# Editing a nanobody against a psyllid lamin-associated protein

The target is soluble lamin-associated protein of 75 kDa-like isoform X1 from Psyllidae, or possibly one domain of it.

Target sequence: MKDGWKEVTDKDDTRVYESLLAQYSPSTELNECSFDMADPGDAVCLLWVQGEPAGFCTLKPKGCWIEELSEQYTMLTLDTIFVLPQYRQKGHVLSLLEELMRRQPGEDLGFSSPISSSMYAVLSRFLWSHPEYRTKLWEIQHGGGEGDRELIWYNMRRRNLIHTAGA

Starting nanobody (VHH): QVQLQESGGGLVQPGGSLRLSCAASGSISTFWWLGWYRQPPGKQREWVATIVKAGVLYYADSVKGRFAISRDNAKNTVYLQMNDLKPEDTAVYYCNAFGLSENSWGQGTQVTVSS

The site on the target combines nonpolar side chains (Trp5, Ala43, Cys45, Leu59) with loop residues Pro40 and Gly41 and the stretch from Lys60 to Trp65. Glu7 on a strand and Arg103 on a helix offer charges and hydrogen bonds. All structures and changes in binding here are computed, not measured.

## Trial 1: Val52Thr and Lys53Arg

In the binder's CDR2, Val52 rests on target Gly41, while Lys53 grazes target Val8 and Thr9. The model suggests that Val52Thr with Lys53Arg leaves affinity far higher than before, and the pair becomes the baseline.

Thr52 still sits on Gly41. Arg53 forms a salt bridge with target Glu7, hydrogen-bonds to the Val8 backbone and lies against Thr9. Binder Val56 also gains contact with target Pro40 and Gly41. This trial alone cannot apportion the credit.

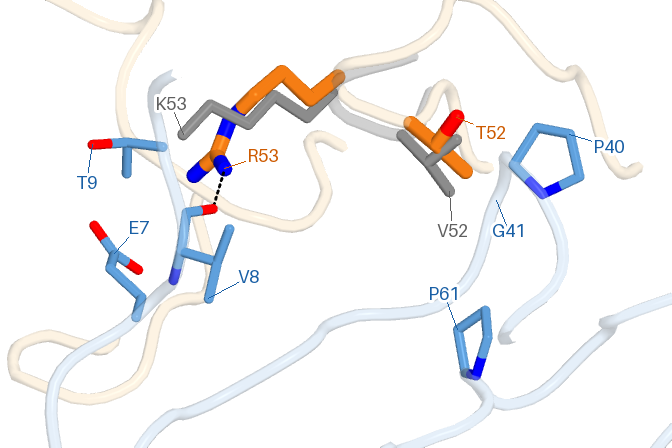
Val52Thr and Lys53Arg near target Glu7, Val8, Thr9 and Gly41, with old side chains gray, new ones orange and target residues blue. Dashes in these pictures mark polar contacts in a single prediction; the discussion ignores those that don't recur across predictions.

## Trial 2: Arg53Lys

Arg53Lys keeps binder Thr52 but removes the arginine that engages target Glu7, Val8 and Thr9. In the prediction, this seems not to matter for binding, and the baseline keeps Arg53.

Lys53 loses the salt bridge and only brushes Val8. The earlier gain therefore probably comes from Val52Thr, which adds a hydroxyl at nearly constant size, though the unchanged Gly41 contact doesn't explain why.

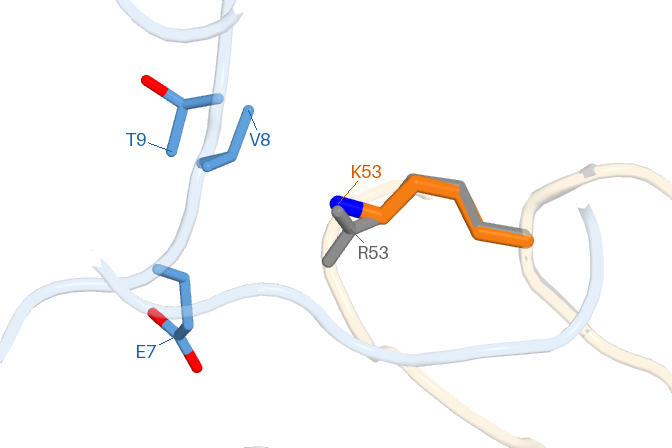
Arg53Lys beside target Glu7, Val8 and Thr9.

## Trial 3: Leu100Ala and Ser101Thr

In CDR3, binder Leu100 lies against target Trp5, Lys6 and Cys45, and both it and Ser101 make backbone hydrogen bonds to target Arg103. Leu100Ala with Ser101Thr is predicted to leave the nanobody binding less tightly, so neither is kept.

Ala100 retains its hydrogen bond but trades those side-chain contacts for target Glu7, and Thr101 loses its bond. Reduced nonpolar contact is a plausible cause, but either edit could be responsible.

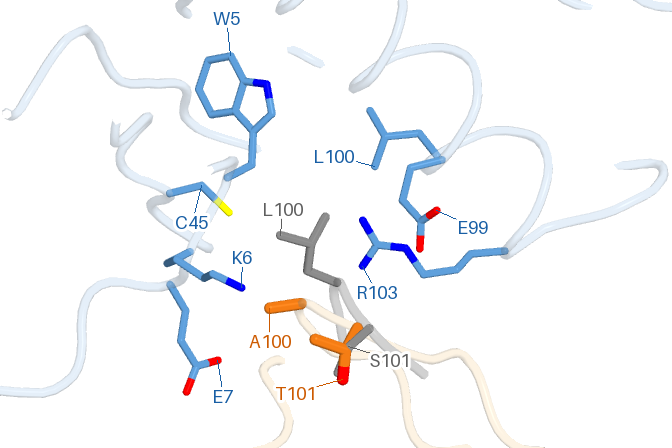
Leu100Ala and Ser101Thr with target Trp5, Glu7, Cys45 and Arg103.

## Trial 4: Leu100Phe

Leu100Phe puts a ring where the binder's leucine meets target Trp5, Lys6 and Cys45. This variant is expected to be better able to bind the target, and becomes the baseline.

Phe100 keeps those partners and adds target Glu7, while a backbone hydrogen bond to target Arg103 passes from binder Ser101 to Gly99. The broader side chain likely fills this patch more completely.

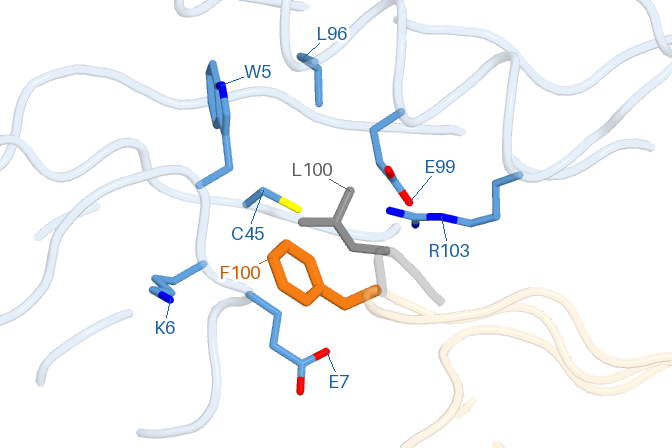
Leu100Phe among target Trp5, Lys6, Glu7 and Cys45.

## Trial 5: Arg53Lys

With Phe100 in place, Arg53Lys replaces the binder arginine that pairs with target Glu7. The model suggests that affinity stays about where it was, so Arg53 remains.

Lys53 hardly reaches Glu7. The salt bridge may be worth little, as often happens when water competes for both charges.

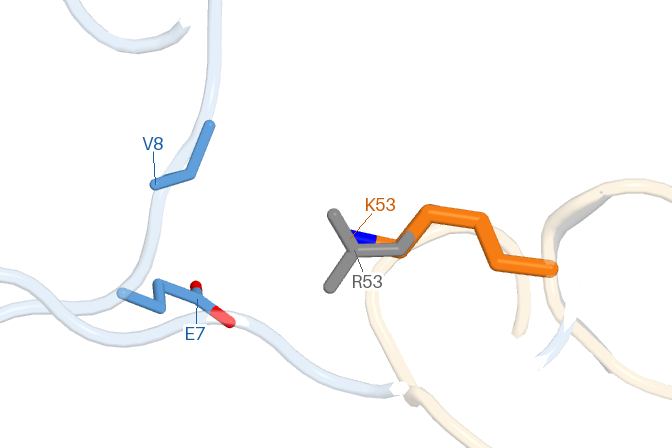
Arg53Lys with target Glu7 and Val8.

## Trial 6: Ala54Tyr

Ala54Tyr enlarges a small CDR2 residue that leans on target Pro40. By the computation, it seems to hurt binding badly, and it is dropped.

Tyr54 also touches Pro40, so the contacts don't explain the loss. Perhaps its long, rigid side chain is hard to accommodate against this loop.

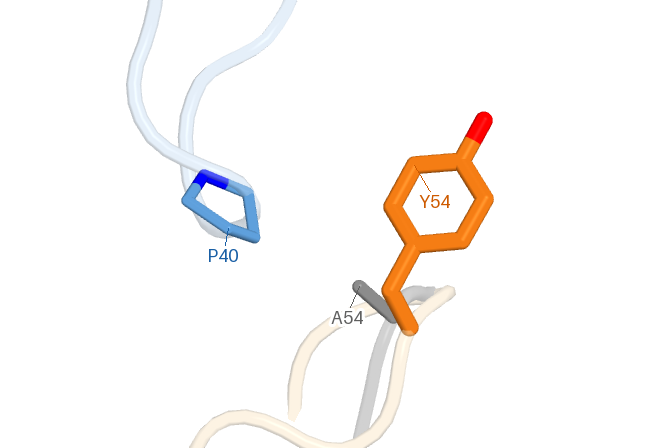
Ala54Tyr next to target Pro40.

## Trial 7: Gly99Lys

Gly99Lys adds a positive side chain at a CDR3 position whose backbone hydrogen-bonds to target Arg103. Going by the model, it probably leaves the nanobody binding more tightly, and it joins the baseline.

Lys99 gives up that bond to lie along target Glu7 and form a salt bridge with it. Binder Arg53 loses its own Glu7 bridge and engages target Thr9, binder Trp32 loses a hydrogen bond to Glu7, and Phe100 exchanges target Lys6 for Leu96. Position 99 may be the better place from which to pair with Glu7.

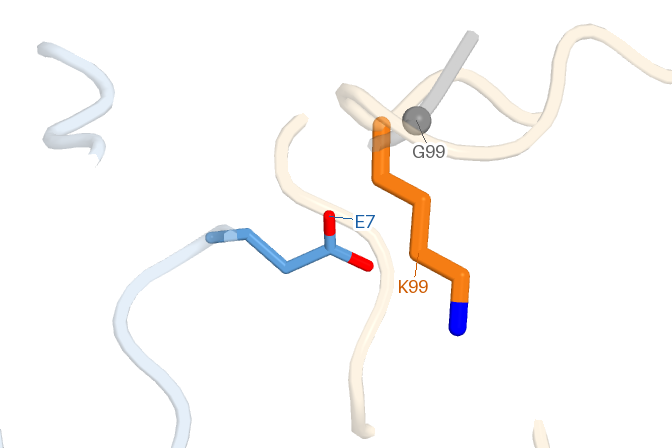
Gly99Lys beside target Glu7.

## Trial 8: Arg53Lys

Binder Arg53 now rests on target Thr9 and hydrogen-bonds to the backbone of Val8 and Thr9. The Arg53Lys variant is predicted to be about as able to bind, and the baseline is unchanged.

Lys53 merely skims Val8. Arginine's extra contacts again appear dispensable, although both residues are positive, so the need for charge is untested.

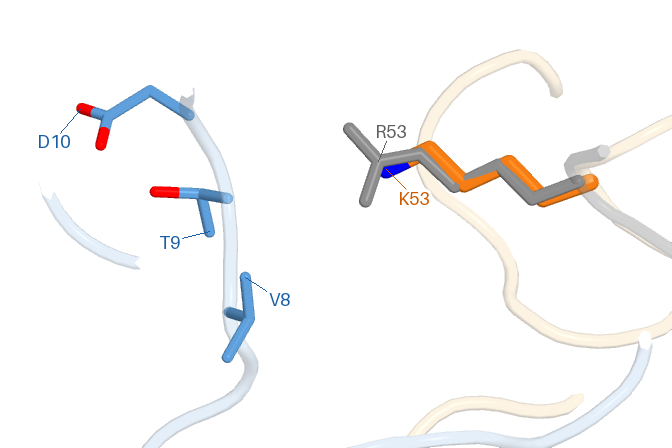
Arg53Lys near target Val8, Thr9 and Asp10.

## Trial 9: Thr52Tyr

Thr52Tyr places an aromatic ring where the binder's threonine meets target Gly41. The model suggests that this leaves affinity far lower, so Thr52 stays.

No reliable binding arrangement emerges, leaving no contacts to interpret. Since valine and threonine both fit, tyrosine is plausibly too large for such a close approach to the target's backbone.

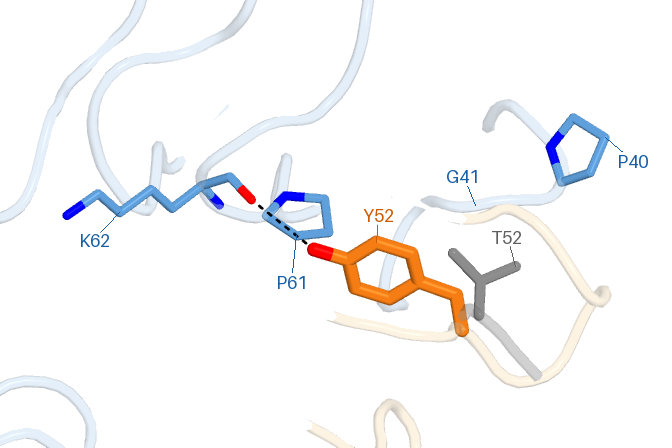
Thr52Tyr with target Pro40, Gly41, Pro61 and Lys62.

## Trial 10: Thr52Met and Asn103Glu

Thr52Met alters the same contact with target Gly41. Asn103Glu replaces a CDR3 residue that lies against target Arg103 and hydrogen-bonds to its backbone. Together they seem to hurt predicted binding severely, and both are discarded.

The model cannot place this variant with confidence. Methionine may be too long, or glutamate may fail to replace asparagine's amide as a hydrogen-bond partner. The two effects cannot be separated.

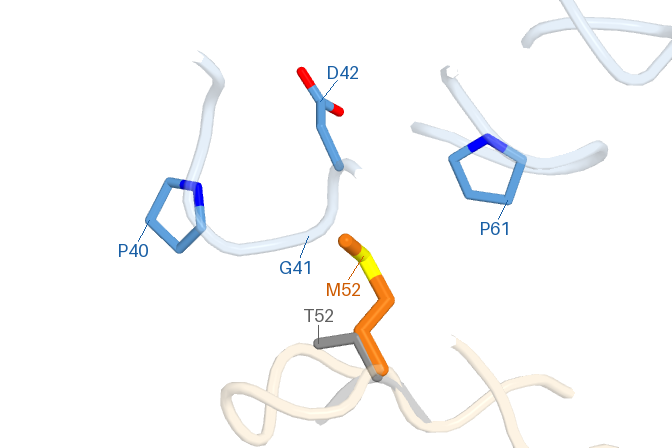
Thr52Met near target Pro40, Gly41 and Asp42, with the variant laid onto the baseline's pose.

## Trial 11: Thr50Gln

Thr50Gln lengthens a CDR2 side chain that scarcely contacts target Lys62. It is expected to leave the nanobody binding far less tightly, and is not kept.

Gln50 gains a hydrogen bond to the Lys62 backbone, but binder Trp33 loses contact with target Leu59. Disturbing that tryptophan may cost more than the new bond returns.

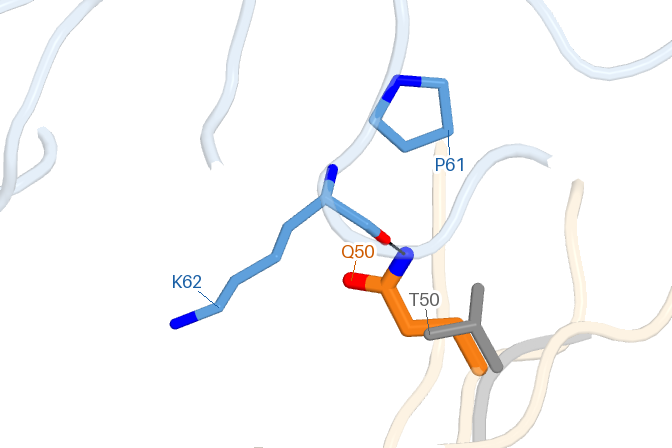
Thr50Gln beside target Pro61 and Lys62.

## Trial 12: Trp33Gln and Ser101Asn

In CDR1, Trp33 contacts target Ala43, Leu59, Lys60, Pro61 and Leu76 and hydrogen-bonds to the Gly41 backbone. Binder Ser101 hydrogen-bonds to target Glu7 and Arg103. The variant with Trp33Gln and Ser101Asn is predicted to be far less able to bind, so the baseline stands.

Its position on the target is too uncertain for contacts to be read. Glutamine is unlikely to replace an indole's broad nonpolar face, but Ser101Asn may contribute too.

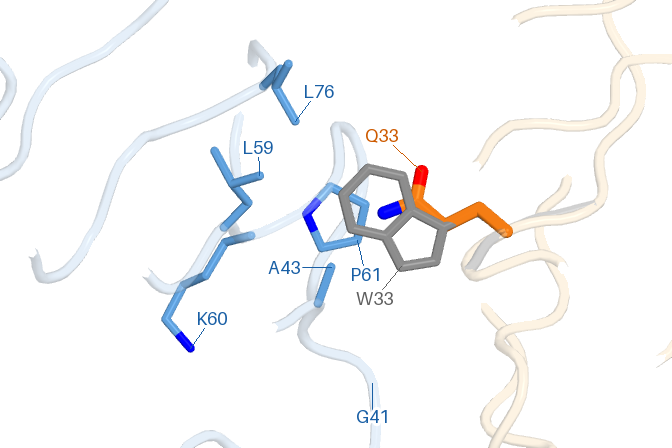
Trp33Gln among target Ala43, Leu59, Pro61 and Leu76, with the variant superimposed on the baseline's pose.

## Trial 13: Trp32Met

Trp32Met replaces the neighboring CDR1 tryptophan, which covers target Glu7, Ala43, Cys45 and Leu59. The model suggests much lower affinity than before, and Trp32 is retained.

Met32 reaches only Glu7 and Ala43. Binder Phe98 also loses its contact with target Arg103, and Phe100 its hydrogen bond there. The indole probably both covers the nonpolar patch and helps position CDR3.

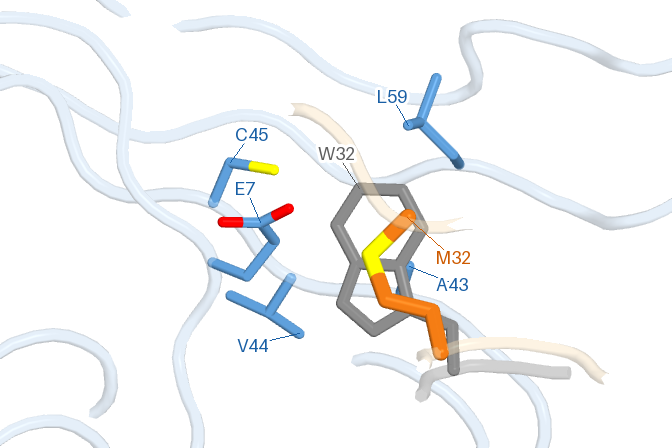
Trp32Met with target Glu7, Ala43, Cys45 and Leu59.

## Trial 14: Tyr58Phe

Tyr58Phe removes the hydroxyl from a CDR2 ring lying on target Pro61, Gly63, Cys64 and Trp65. In the model this seems to hurt binding, so Tyr58 stays.

Phe58 touches the same residues, leaving the loss unexplained. The hydroxyl might suit the polar backbone nearby.

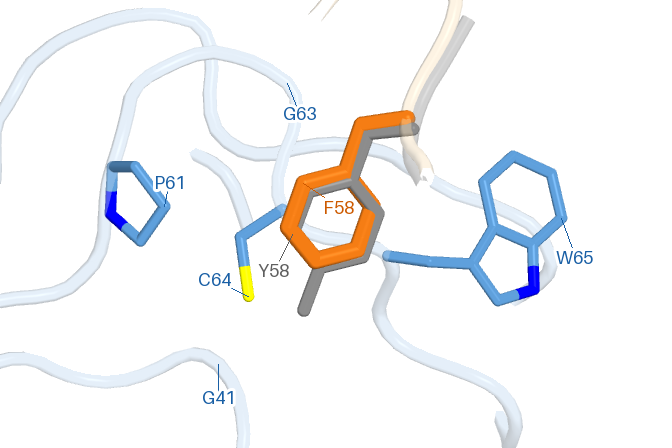
Tyr58Phe against target Pro61, Gly63, Cys64 and Trp65.

## Trial 15: Ala54Leu

Ala54Leu puts a branched side chain where the binder's alanine touches target Pro40. It is predicted to leave the nanobody binding about as tightly, and the baseline keeps Ala54.

Leu54 still meets Pro40, while binder Arg53 loses its hydrogen bond to target Val8. Some extra bulk is tolerated, so tyrosine's problem may be its length, rigidity or hydroxyl.

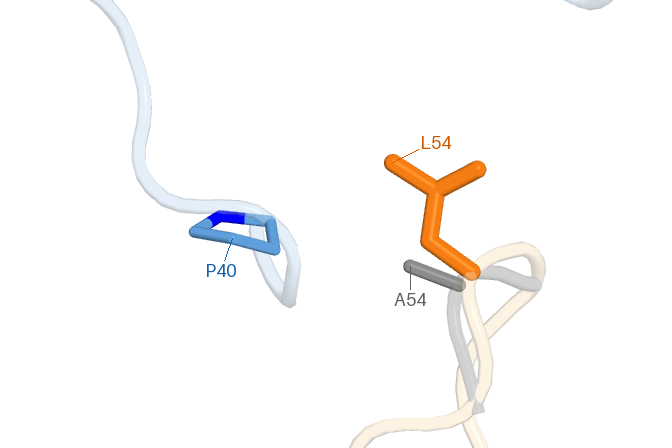
Ala54Leu next to target Pro40.

## The final design and what the target wants

The best design comes from trial 7 and carries Val52Thr, Lys53Arg, Gly99Lys and Leu100Phe. It is predicted to bind far better than the start, with a confidently modelled interface.

Final sequence: QVQLQESGGGLVQPGGSLRLSCAASGSISTFWWLGWYRQPPGKQREWVATITRAGVLYYADSVKGRFAISRDNAKNTVYLQMNDLKPEDTAVYYCNAFKFSENSWGQGTQVTVSS

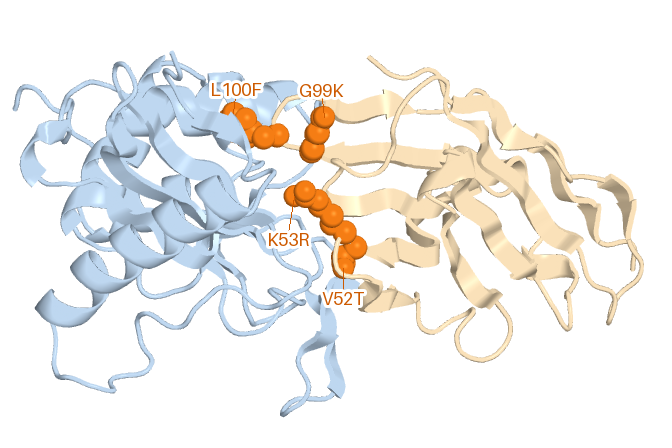
The final complex, with the target pale blue, the binder pale orange and side chains that differ from the start as orange spheres.

The predictions favor a binder with an aromatic core: Trp32 over target Cys45 and Leu59, Phe100 against target Trp5 and Cys45, and Tyr58, hydroxyl included, beside target Pro61 and Trp65. Binder Trp33 appears to belong to this core, though it is never edited alone. Around it, they favor compact Thr52 against target Gly41 and positive Lys99 paired with target Glu7. Binder position 53 accepts arginine or lysine, and 54 alanine or leucine.

They disfavor tyrosine at binder positions 52 and 54, glutamine at 50, methionine at 32 and, less certainly, a small residue at 100. On this surface, preserving aromatic packing appears to matter more than adding a hydrogen bond.